Engineer: The target is an OmpA-like domain-containing protein from Candidatus Thiomargarita nelsonii.

Target sequence: MALTLQPGTERQLEALVAVLINLPNLTVEIHGHTDIQPFAGFSLVESKKRNKILSDKRAATVADALNSRGIDKTRLKIYGHGQEQPLIPVNSPDAWAKNRRVEIKVK

Starting nanobody, numbered sequentially along the chain: QVQLVESGGGLVQPGGRLRLSCAASGFTSTNFVVQWYRQSPGTERELVAAITIGEGRADYGDSVKGRFTISRDNAKTTVYLEMNSLKPEDTATYYCSADYLLRDYWGRGTQVTVSS

Analyst: Every binding outcome here is computed from structures that are themselves predicted, and nothing is measured.

Engineer: After S29G and D59V, does the binder bind the target more or less avidly?

Analyst: Apparently neither; predicted binding looks unchanged. In CDR1, glycine gives up serine's hydrogen bond and packing with target D64. In CDR2, position 59 goes from grazing target F42 to grazing R50. Binder L47 loses its packing on target R50, while binder D62 settles against target G41. The starting design remains the current lead.

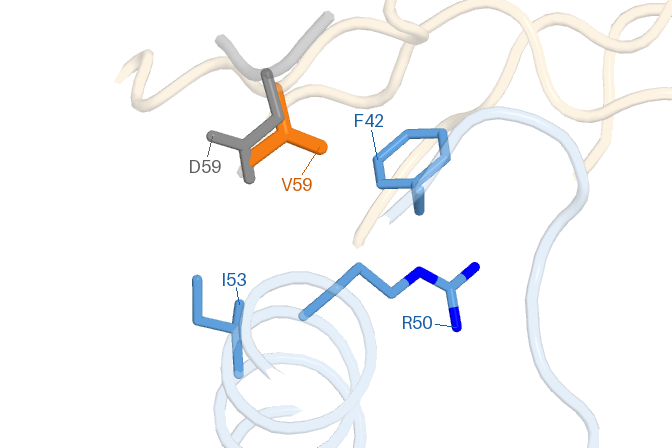
D59V near target F42, R50 and I53, with the old side chain gray, the new one orange and target residues blue. The close-ups each come from a single predicted structure, whose polar contacts are dashed; only those that persist from model to model count as bonds in the text.

Engineer: What happens to binding when the binder carries L102Y?

Analyst: Predicted binding deteriorates sharply. This CDR3 leucine rests against target L5, R101 and V102, and with tyrosine no reliable complex emerges. A larger, rigid ring with a polar hydroxyl may not fit that partly hydrophobic site.

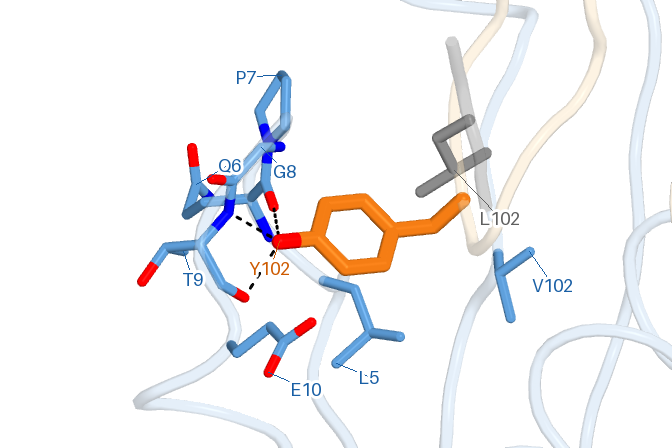
L102Y beside target L5, Q6, P7 and V102.

Engineer: Should R103V go into the affinity-maturation round?

Analyst: It's optional; predicted binding seems unaffected. Arginine and valine at this CDR3 position both just brush target loop residues P7 and G8, so the positive charge appears to contribute little. The current lead keeps arginine.

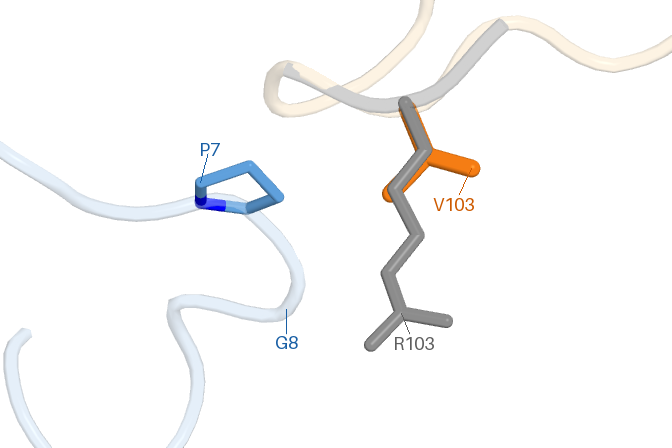
R103V near target P7 and G8.

Engineer: Classify the effect of S29N with N31H as increased, decreased or unchanged binding.

Analyst: Greatly decreased, in the prediction. Both original CDR1 residues hydrogen-bond to target D64, and binder N31 also lies against target A60. The variant has no dependable binding mode. Larger side chains may spoil the geometry around D64, though I can't separate the two edits.

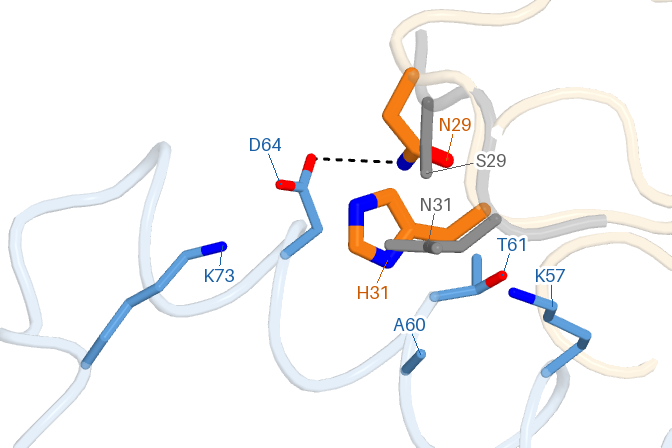
S29N and N31H near target A60, T61 and D64.

Engineer: How does Y100L alter the interaction?

Analyst: The modelled interaction is severely diminished. The CDR3 tyrosine packs against T61 on a target helix, and leucine leaves the binder without a convincing placement. The flat ring may cover that surface better or support the loop, but that contact alone hardly explains so large a loss.

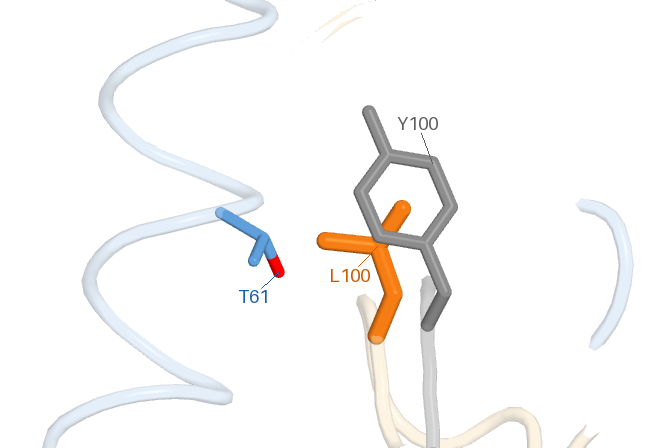
Y100L beside target T61, with the variant laid onto the earlier design's pose.

Engineer: Is L101T an improvement over the current lead?

Analyst: No, it's predicted to be a big step backward. The CDR3 leucine covers target T61 and V62, whereas the threonine variant can't be placed with confidence. Threonine is shorter and more polar, so it probably supplies too little hydrophobic surface.

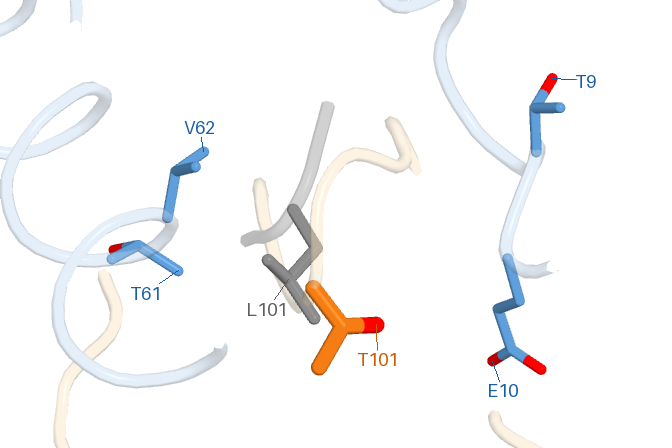
L101T near target T9, E10, T61 and V62.

Engineer: With D99E and L101I, does the binder hold on more or less avidly?

Analyst: Neither, according to the prediction. In CDR3, glutamate preserves aspartate's salt bridge and packing with target R58 but loses contact with L54. Isoleucine stays on target T61, adding a backbone hydrogen bond, and leaves V62. Binder L102 also slips off target R101. Retaining the charge and hydrophobic bulk seems sufficient, but neither edit is carried forward.

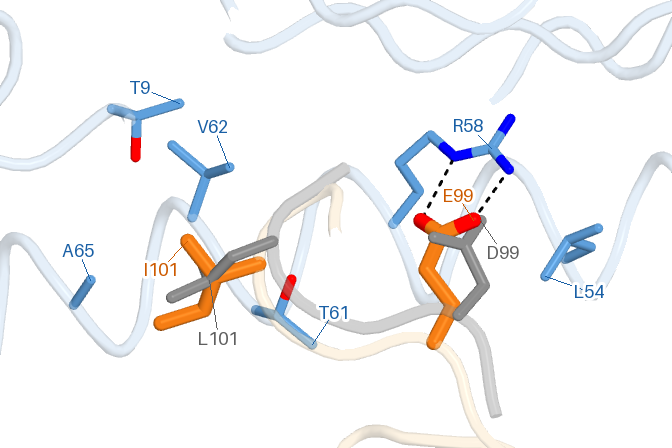
D99E and L101I among target L54, R58, T61 and V62.

Engineer: What happens to binding with A50G?

Analyst: Predicted binding improves greatly, making this the current lead. Alanine and glycine at this CDR2 position both have only glancing contact with target R50. The gains lie elsewhere: binder V33 now packs against target L54, and binder K65 forms a salt bridge with target E46. Removing the methyl group may let the surfaces settle together differently.

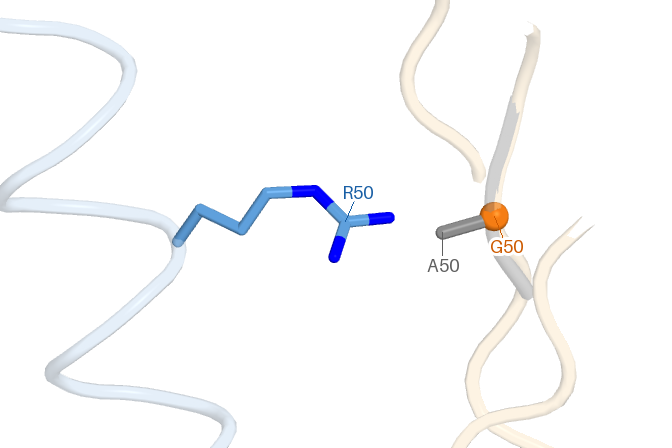
A50G near target R50.

Engineer: Should R57W with D59V go into the maturation round?

Analyst: No; the pair is predicted to undermine binding badly. In CDR2, arginine skims target I53, while tryptophan finds no lasting contact. In the current lead, binder D59 packs on target F42 and forms a salt bridge with R50, and valine loses both. The bridge from binder K65 to target E46 goes too. D59V may cost more now that the aspartate is engaged, but tryptophan could share the blame.

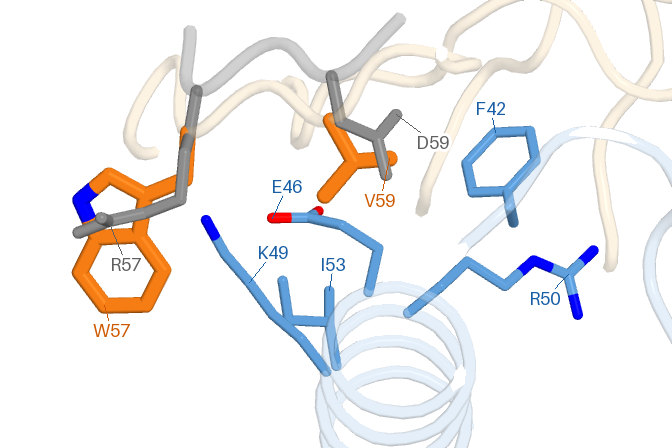
R57W and D59V near target F42, E46, R50 and I53.

Engineer: How would you classify S29T with L102F?

Analyst: Predicted binding is strongly decreased, with no trustworthy complex. Binder S29 normally hydrogen-bonds to target D64, and binder L102 nestles against target L5, R58, R101 and V102. Phenylalanine fares like tyrosine, suggesting that the ring is unwelcome even without a hydroxyl, although threonine's extra methyl may also matter.

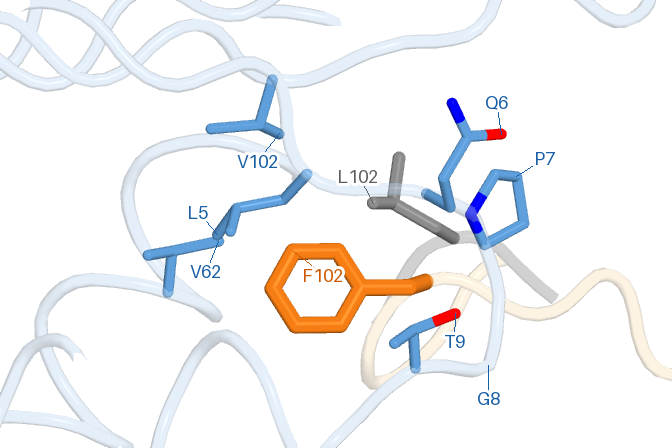
L102F near target L5, Q6, P7 and V102.

Engineer: State how L102I alters the interaction.

Analyst: It is drastically diminished in the model, and no credible arrangement replaces leucine's packing on target L5, R58, R101 and V102. Isoleucine has the same size and similar hydrophobicity but branches closer to the backbone. Together with the aromatic variants, this suggests the site selects for leucine's shape.

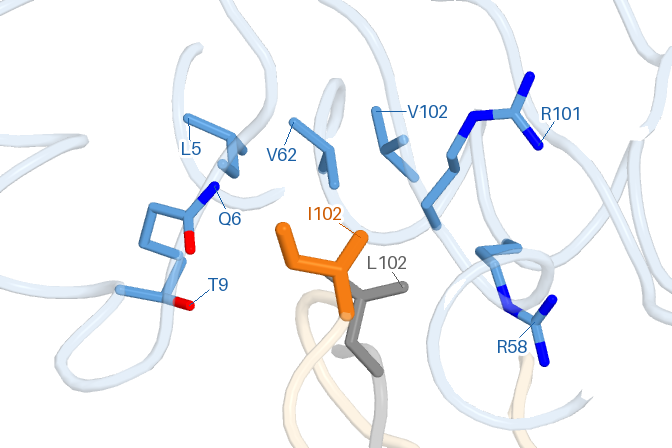
L102I among target L5, R58, R101 and V102.

Engineer: Is T52I an improvement over the current lead?

Analyst: No, it's predicted to be on par, so threonine stays. Either side chain at this CDR2 position packs against target K57, suggesting the hydroxyl is dispensable. Binder L47 gains a backbone hydrogen bond with target A40, and binder D99 replaces V33 against target L54, but the bridge to target E46 is lost. These shifts may cancel.

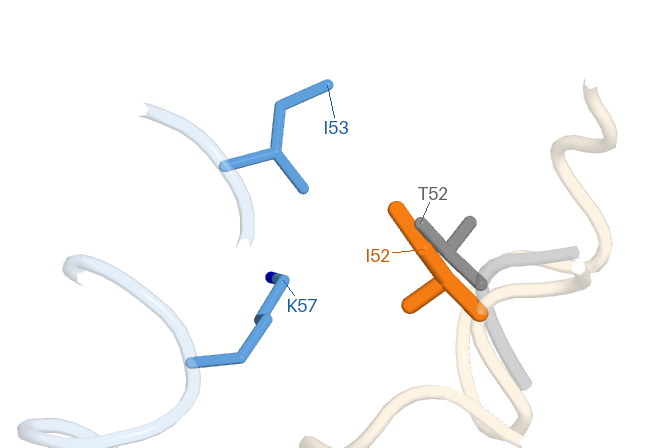
T52I beside target I53 and K57.

Engineer: After S29A and V33L, is binding more or less avid?

Analyst: Less avid, the prediction suggests. Alanine cannot make serine's hydrogen bond to target D64, and CDR1 position 33 shifts from target L54 to K57. Binder N31 also abandons target D64, bonding instead to K57 and T61, and binder D59 comes off target F42. Since the variant with glycine at 29 holds level, this wider rearrangement may matter more than the missing hydroxyl.

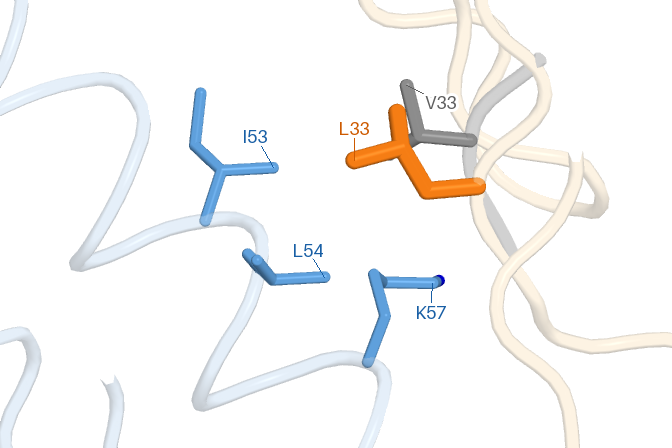
V33L near target I53, L54 and K57.

Engineer: What happens when the binder carries V33I and L101F?

Analyst: Predicted binding stays level. Isoleucine keeps valine's contact with target L54 and adds I53 and K57. Phenylalanine retains leucine's hold on target T61 and V62, reaches L13 and A65, and makes a backbone hydrogen bond to T61. Both sites seem to have room, but the extra contact brings no evident gain, and the current lead stands.

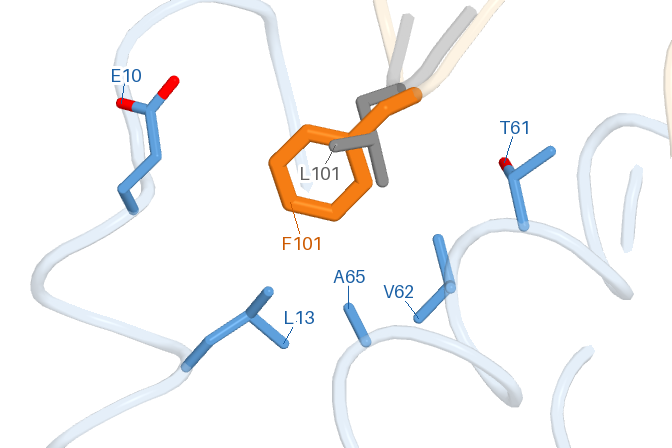
L101F among target L13, T61, V62 and A65.

Engineer: Should T28K with D99E go into the maturation round?

Analyst: Yes; the pair boosts predicted binding and joins A50G in the current lead. Neither threonine nor lysine at CDR1 position 28 has a stable target contact. The longer glutamate keeps the salt bridge to target R58 and adds packing against it, while binder L102 loses target R101. That packing may help, but D99E alongside L101I shows no gain, so neither edit can take sole credit.

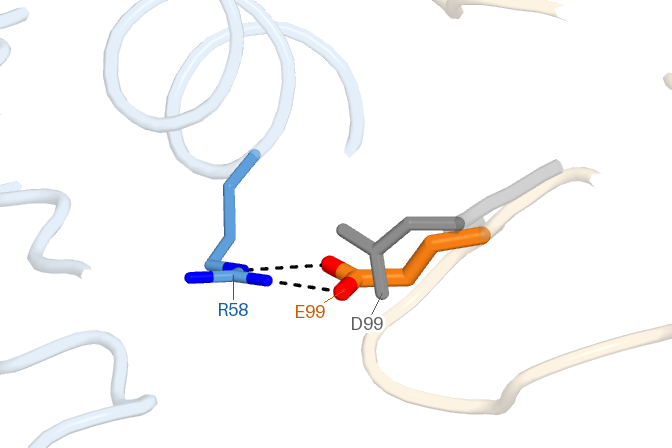
D99E beside target R58.

Engineer: Classify the effect of S29D with T52N.

Analyst: Predicted binding is steeply decreased, and the binder's placement becomes uncertain. Aspartate puts a negative charge where serine hydrogen-bonds to target D64, so repulsion is plausible. Asparagine may also pack less well against target K57 than threonine or isoleucine does. Either edit could be responsible.

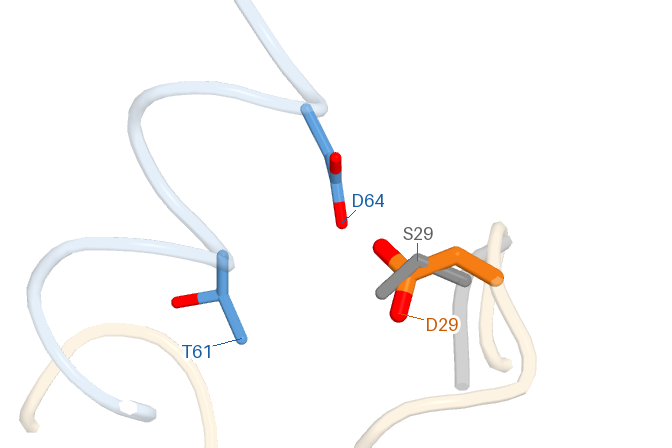
S29D near target T61 and D64, with the variant laid onto the earlier design's pose.

Engineer: How do F32L and Q35D alter the interaction?

Analyst: The predicted interaction is enhanced, and both CDR1 edits enter the current lead. Position 32 stays marginal, brushing target T61 instead of K57. At 35, glutamine's hydrogen bond and packing with target R50 become a salt bridge, and binder L102 regains target R101. A second acid beside that arginine is a plausible explanation, though Q35D is never seen alone.

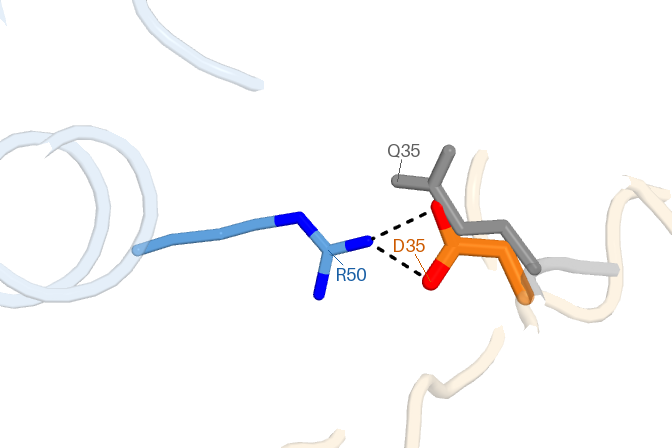
Q35D beside target R50.

Engineer: Which design comes out best overall?

Analyst: The one carrying T28K, F32L, Q35D, A50G and D99E. It is predicted to bind far better than the start, with a confidently modelled interface.

Its sequence: QVQLVESGGGLVQPGGRLRLSCAASGFKSTNLVVDWYRQSPGTERELVAGITIGEGRADYGDSVKGRFTISRDNAKTTVYLEMNSLKPEDTATYYCSAEYLLRDYWGRGTQVTVSS

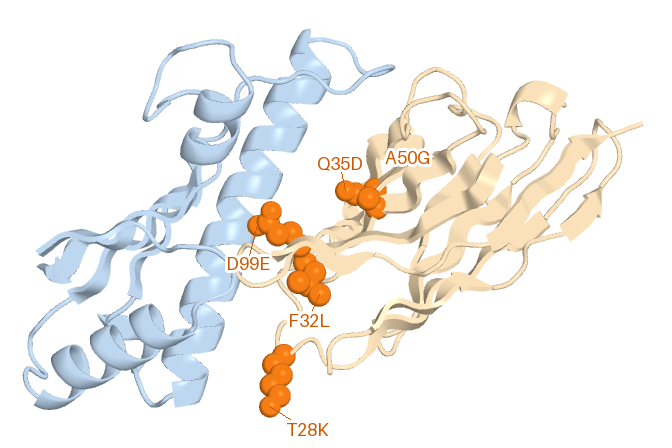
The whole final complex, with the target pale blue, the binder pale orange and side chains that differ from the start as orange spheres.

Engineer: What does this target want from a binder?

Analyst: The predictions favor acids facing the target's basic helical surface: binder D35 and D59 against target R50, binder E55 against target K57, and binder E99 against target R58. They also favor glycine at binder position 50, the clearest gain from a single edit.

In CDR3, they favor tyrosine at 100, a sizeable hydrophobic residue at 101 over target T61 and V62, and specifically leucine at 102, by target L5 and V102. Binder S29 and N31 supply compact hydrogen-bond donors for target D64. Valine or isoleucine at 33 suits target L54, threonine or isoleucine at 52 suits target K57, and framework L47 and D62 hold the target loop from F39 to F42.

The predictions argue against leucine at binder position 100, threonine at 101, and rings or isoleucine at 102. On less certain evidence from paired edits, they also discourage larger or acidic residues at 29 and removing the acid at 59 once it pairs with target R50.